The site on eotaxin-like isoform X1, from the herring family Clupeidae, poses a mixed chemical problem. Nonpolar side chains from a helix and neighboring strands lie among charged ones, so a binder must cover greasy surface without burying charges unpaired.

Target: MILEKTKQVLILTLLVLLSGWVNCQAGKFRRPTKVSTQCCTKVSNAVIRNITEAKPQSALAPCVEAILFITNDGKKFCTNPKARWVKGALKALIMATRLEVDTTSP

Starting nanobody (VHH): DVQLVESGGGLVQPGGSLRLSCAASESMSPDDSLAWYRQGPGEQRELVAVIFGAFVIDYADSVKGRFTISRDNAKNMVYLLMSNLRPEDTAVYYCNRVNSEPWGQGTQVTVSS

Folding the sequences together gives this model.
Amino acid sequence: MILEKTKQVLILTLLVLLSGWVNCQAGKFRRPTKVSTQCCTKVSNAVIRNITEAKPQSALAPCVEAILFITNDGKKFCTNPKARWVKGALKALIMATRLEVDTTSP
Amino acid sequence: DVQLVESGGGLVQPGGSLRLSCAASESMSPDDSLAWYRQGPGEQRELVAVIFGAFVIDYADSVKGRFTISRDNAKNMVYLLMSNLRPEDTAVYYCNRVNSEPWGQGTQVTVSS
């Protein structure tokens, strides 16, 4: 039966993927396509206005701990996560993005 | 594709503790932000805690000092440690990526004497 063969093939491929995947291939991770060579290596405490997007960056040499903010004109800023304004800005952005998805219809 | 499975809920007495777990079916990248939400009977779903990458962003005022969100990157896990539980903490708790519409089944926490 085609369904039985498909099920056995899926089981065999899952076993092969699990044994190899657990080690290094989780989620088709290919380092060069996901890793930016231009990560934040230094940060600023300057307040950023008109933020539309944020990306966290963990400390992983040469990259430092940072928040990458992106503004409505496409500019990118490497920001110190410990700056007092940052948590509030991230919280507002996260809540606004959720609401904006519901209200993006004009 | 990424599935988030909540677990660790149960029945607990007031003042008790529980640790909720959120397991991802795929590795979570540093760009992922995760939140715990809860929805009590007849209530709107509310944000409980947010972790953005490795950064704890905030807690709902009602849980500050009692709940702790944490993340274990090596295990692909996010946790919510709930202490000093009160009856008003009774809810279904959800773990989700921020701005994600698909919700998991959640894990029920019931605080009752």

Every structure and change in binding here is computed, not measured in the lab. Numbering runs sequentially along each chain, rather than by an antibody scheme. Each variant is built on and compared with the current lead, initially the starting nanobody.

## Variant 1: S27A/F52Q

Binder S27, in CDR1, has no steady partner, while F52, in CDR2, lies against target A54, K55, P56, I67 and L90. With S27A/F52Q, predicted binding goes down sharply. No reliable pose emerges. Trading a well-packed ring for a polar amide is the likelier cause, though the substitutions are not separated.

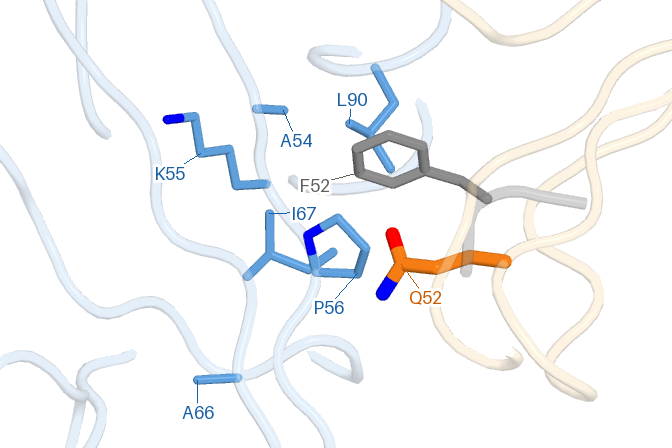
F52Q near target A54, P56, I67 and L90, with the old side chain gray, the new one orange and target residues blue. In every panel, a dashed line is a polar contact in that particular model; the text follows the consensus of the predictions, so the two can differ.

## Variant 2: I57F/E101L

Binder I57, in CDR2, rests on target helix residues L90 and K91, and CDR3's E101 sits near the like charge of target D102. The pair likely makes a looser binder, whose placement is uncertain. Removing a repulsion ought to help, so the bulkier ring may fit poorly, but either substitution could be responsible.

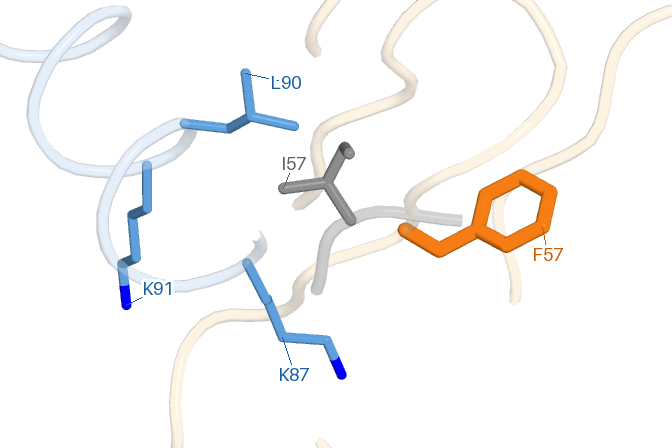
I57F beside target K87, L90 and K91.

## Variant 3: F55N

The ring of binder F55, in CDR2, contacts target P56, E65, I67 and P81. If the binder acquires F55N, the complex is expected to be far less stable. The new contacts cannot be read with confidence. A small, polar asparagine probably cannot replace a broad ring against prolines and an isoleucine.

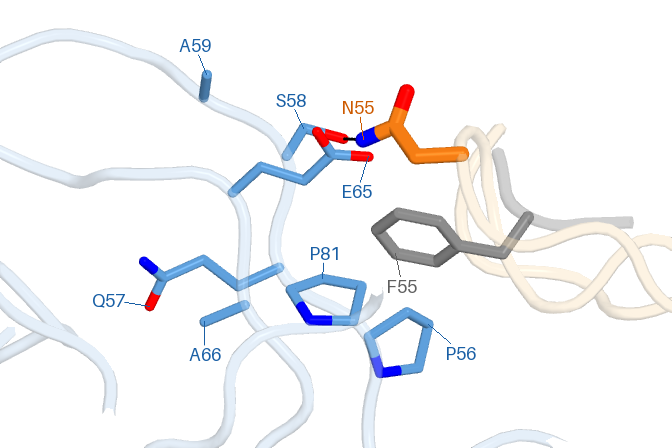
F55N among target P56, E65, A66 and P81.

## Variant 4: F52L/D58Q

Binder F52 spans the target's strands and helix residue L90, while CDR2's D58 forms a salt bridge with target K91. F52L/D58Q leaves the predicted hold looser, with no dependable pose. Leucine offers less surface and glutamine no charge, and either loss could matter.

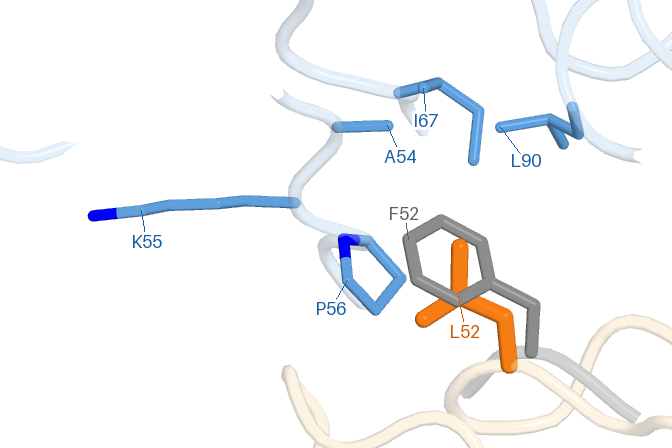
F52L facing target A54, K55, P56, I67 and L90.

## Variant 5: D31Y/F52I

Binder D31, in CDR1, only grazes target K55 and P56, both part of the patch under binder F52. With D31Y/F52I, modelled binding falls steeply. The binder cannot be placed reliably. Branched isoleucine may be a poor stand-in for a flat ring, or tyrosine may crowd the edge.

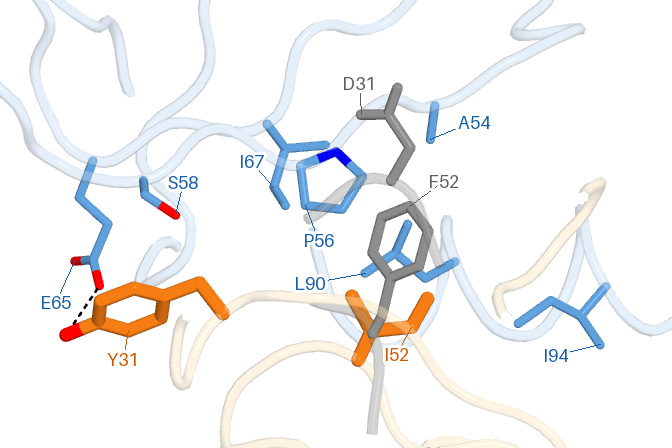
F52I and D31Y near target A54, P56, S58, I67 and L90.

## Variant 6: V56S

Binder V56, in CDR2, is linked to target K87 by a backbone hydrogen bond. V56S likely makes a much looser binder, and no trustworthy pose results. The contacts do not explain this, since serine could keep that bond. Valine may help shape the loop.

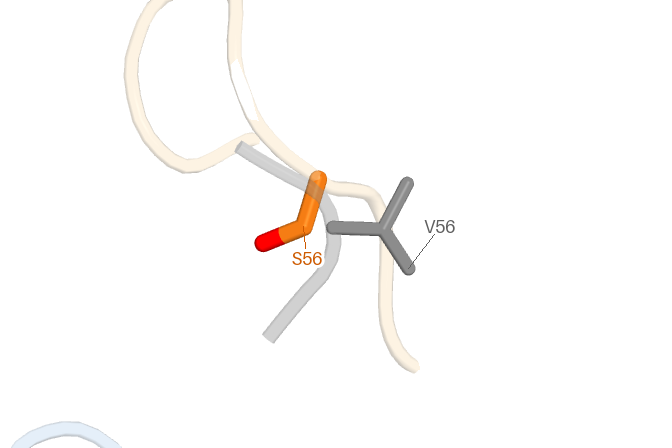
V56S, with no target residue close enough to draw.

## Variant 7: I57G

This substitution removes the binder side chain that lies on target L90 and K91. Once the binder carries I57G, the complex is predicted to be much less stable. Its geometry is unresolved. Glycine plausibly both gives up packing and makes CDR2 too flexible.

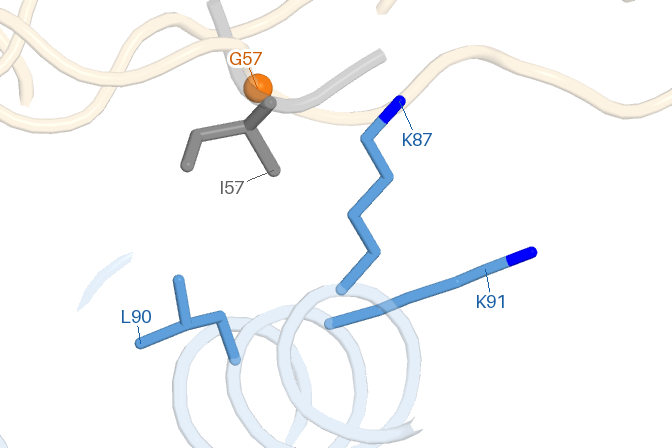
I57G opposite target K87, L90 and K91.

## Variant 8: V50P

Binder V50, in CDR2, just brushes target I94. V50P loosens the computed hold and leaves the pose uncertain. So faint a contact explains little, but proline lacks a backbone NH and may disturb the binder's own strand.

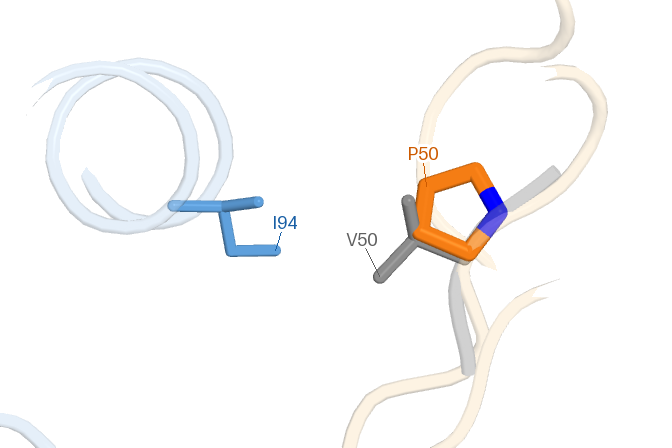
V50P next to target I94.

## Variant 9: N99L

Binder N99, in CDR3, leans on target T97. With N99L, predicted binding stays about where it is. Leucine keeps that contact, while binder D31 gains packing on target Q57 and a hydrogen bond to the backbone of target S58. These apparently bring no net benefit, and the starting design remains the current lead.

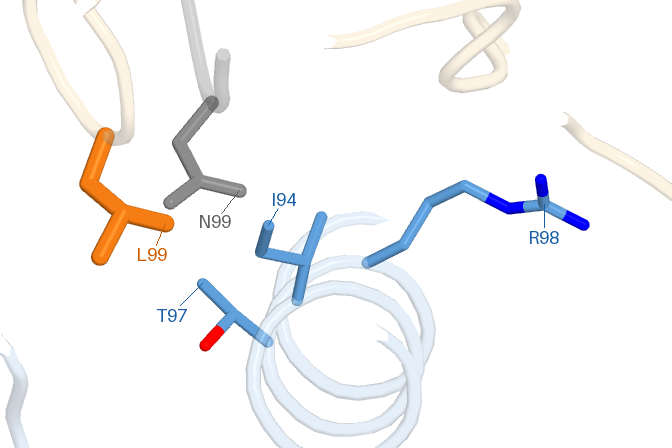
N99L near target I94, T97 and R98.

## Variant 10: F52W

This substitution enlarges the binder ring that covers target A54, K55, P56, I67 and L90. F52W likely makes a tighter binder and becomes the current lead.

The pose shifts, and W52 settles on target L90 and I94. Binder F55 adds target Q57, and binder V56 now packs against target K87 and L90. Binder I57 loses its packing on the helix, as does D58. The larger indole seems to suit the helix's nonpolar face, although the rearrangement may supply part of the gain.

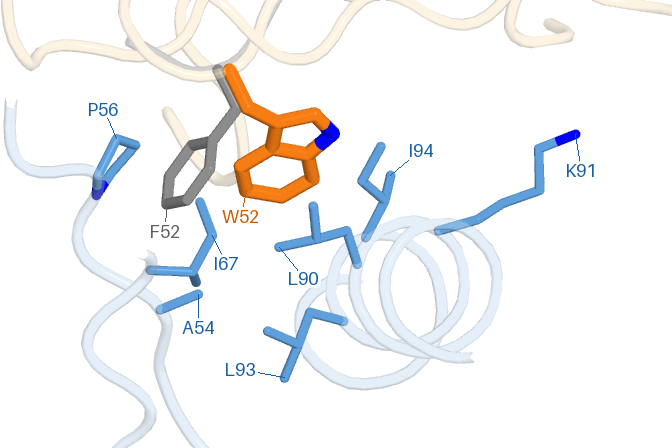
F52W among target A54, P56, I67, L90 and I94.

## Variant 11: W52F/F55S/S100G

Binder W52 sits on target L90 and I94, and binder F55 on target P56, Q57, E65, A66, I67 and P81. CDR3's S100 has no consistent partner. With all three substitutions, the complex is expected to be far less stable, and no convincing pose appears. Shrinking both aromatic residues probably removes too much packing, and the effect of S100G cannot be separated.

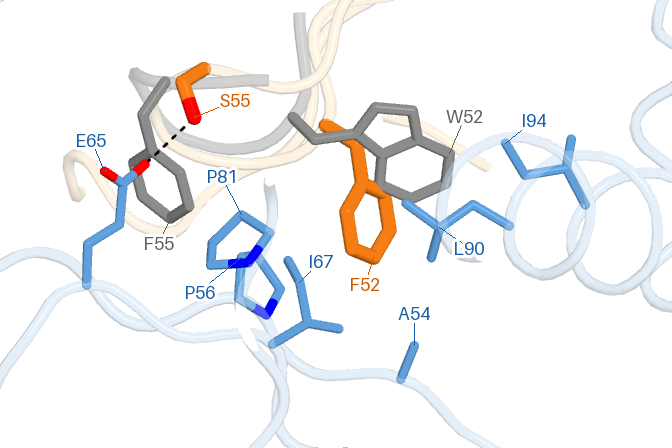
F55S and W52F near target P56, I67, P81, L90 and I94.

## Variant 12: V56L/E101G

Binder V56 touches target K87 and L90, while binder E101 now lacks a steady contact. V56L/E101G leaves the predicted hold tighter, and both join F52W in the current lead.

The pose shifts again. L56 lies against target K87, and G101 makes a backbone hydrogen bond to target R98. In the binder's framework, Y37 and R45 reach target L99 and W103 meets target R98, while binder D31 loses its packing on target P56. Glycine may let CDR3 approach the helix end as leucine keeps position 56 nonpolar, but neither can be credited alone.

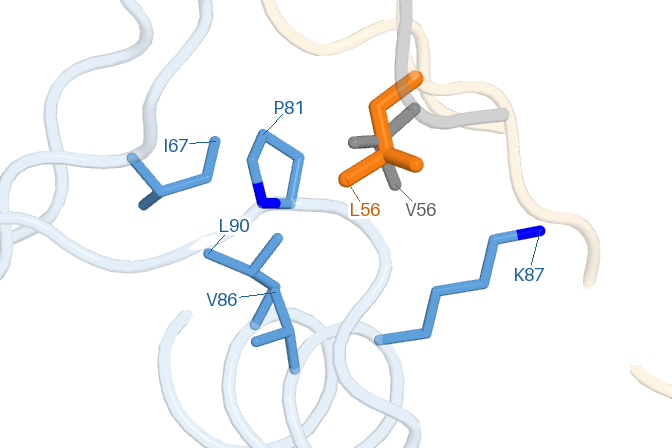
V56L beside target I67, P81, V86, K87 and L90.

## Variant 13: D31E/A54Q/S100G

Binder D31 hydrogen-bonds to target S58, including its backbone. The binder's own A54, in CDR2, skims that serine, and its S100 skims target R98. With these substitutions, computed binding goes up, and all three enter the current lead.

E31 gives up the hydrogen bonds and only grazes target P56, while Q54 stays marginal. Binder G100 and V98 both gain backbone hydrogen bonds to target R98. A more pliable CDR3 is a plausible reason, although S100G is not tested alone.

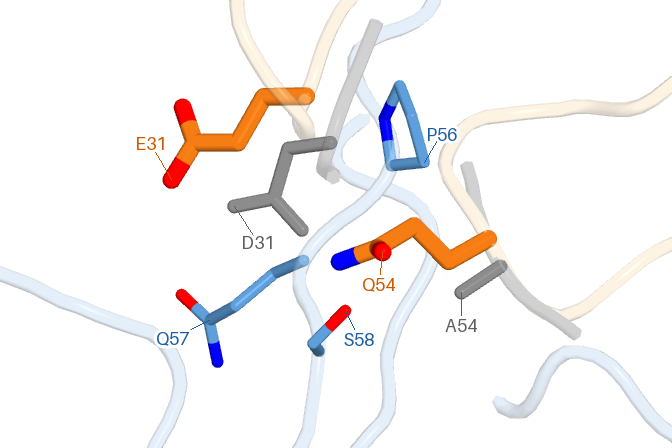
D31E and A54Q near target P56, Q57 and S58.

## Variant 14: W52Y/D58E/G101P

Binder W52 covers target A54, L90 and I94. Binder D58 touches target K87 and pairs with K91, and binder G101 bonds to target R98. The combination likely makes a far looser binder, with no credible pose. Tyrosine is smaller than tryptophan, glutamate moves the charge outward, and proline restricts the backbone. Any of these could be responsible.

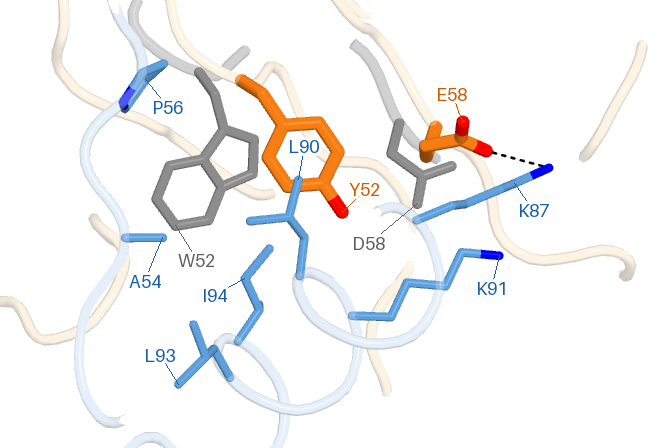
W52Y and D58E facing target A54, K87, L90, K91 and I94.

## Variant 15: G53I/I57K/G100T

Binder G53, in CDR2, lightly meets target P56, while binder I57 and G100 have backbone hydrogen bonds to target K87 and R98, respectively. If the binder takes all three substitutions, the modelled complex becomes much less stable. Its contacts are uncertain. Replacing glycines may strain the loops, and lysine may be repelled by target K87 and K91.

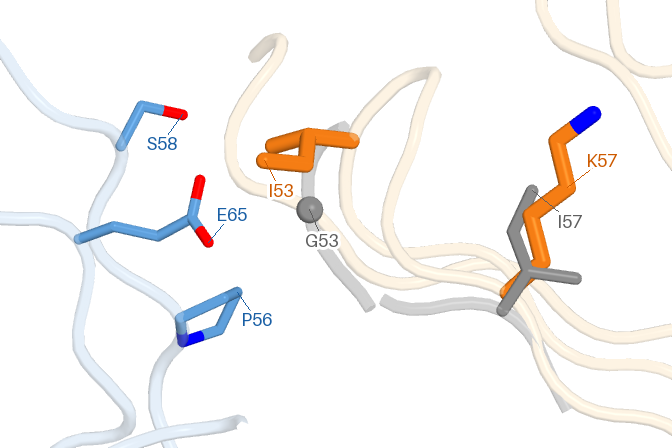
G53I and I57K laid onto the current lead's pose, near target P56, S58 and E65.

## Variant 16: E31W/L56D

Binder E31 scarcely reaches target P56, and binder L56 nestles against target I67 and K87. E31W/L56D leaves the predicted hold far looser, without a reliable pose. Burying aspartate beside isoleucine is probably costly, in line with the poor result for polar serine here, though the bulky tryptophan may contribute.

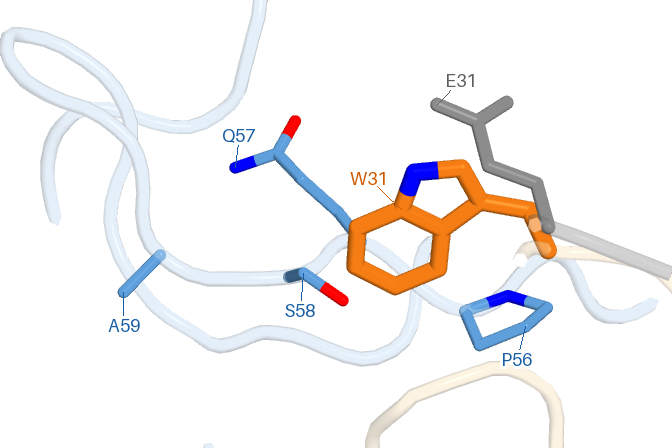
E31W laid onto the current lead's pose, near target P56, Q57, S58 and A59.

## What the predictions favor

The best design is variant 13, which carries D31E/F52W/A54Q/V56L/S100G/E101G. It is predicted to bind far better than the starting nanobody, with a confidently modelled interface.

Final sequence: DVQLVESGGGLVQPGGSLRLSCAASESMSPEDSLAWYRQGPGEQRELVAVIWGQFLIDYADSVKGRFTISRDNAKNMVYLLMSNLRPEDTAVYYCNRVNGGPWGQGTQVTVSS

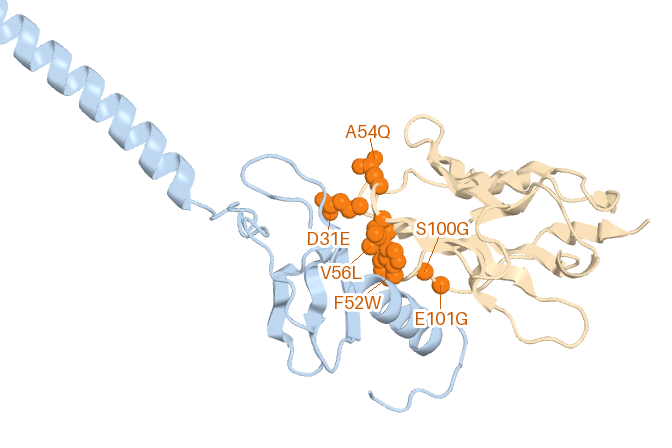
The final complex, with the target pale blue, the binder pale orange and the side chains that differ from the start as orange spheres.

The predictions favor two aromatic anchors in the binder's CDR2: tryptophan at 52 against target A54, L90 and I94, and phenylalanine at 55 against the patch around target P56, I67 and P81. Beside them, they favor a nonpolar residue at binder position 56 and isoleucine at 57. Binder D58 supplies a salt bridge to target K91, though its value is never isolated.

In CDR3, the favored design has glycines at 100 and 101, which join binder V98 in backbone hydrogen bonds to target R98. Binder Y37, R45, L47, V50 and W103 complete the cover over target I94, R98 and L99. Binder position 99 accepts either asparagine or leucine, and positions 31 and 54 end up at the margin.

The predictions argue against smaller or polar replacements for the two rings, polar residues at binder position 56, glycine at 57 and proline at 50. Less certainly, because the evidence comes from combined substitutions, they discourage positive charge near the target's lysines and bulky or rigid residues in place of the loop glycines.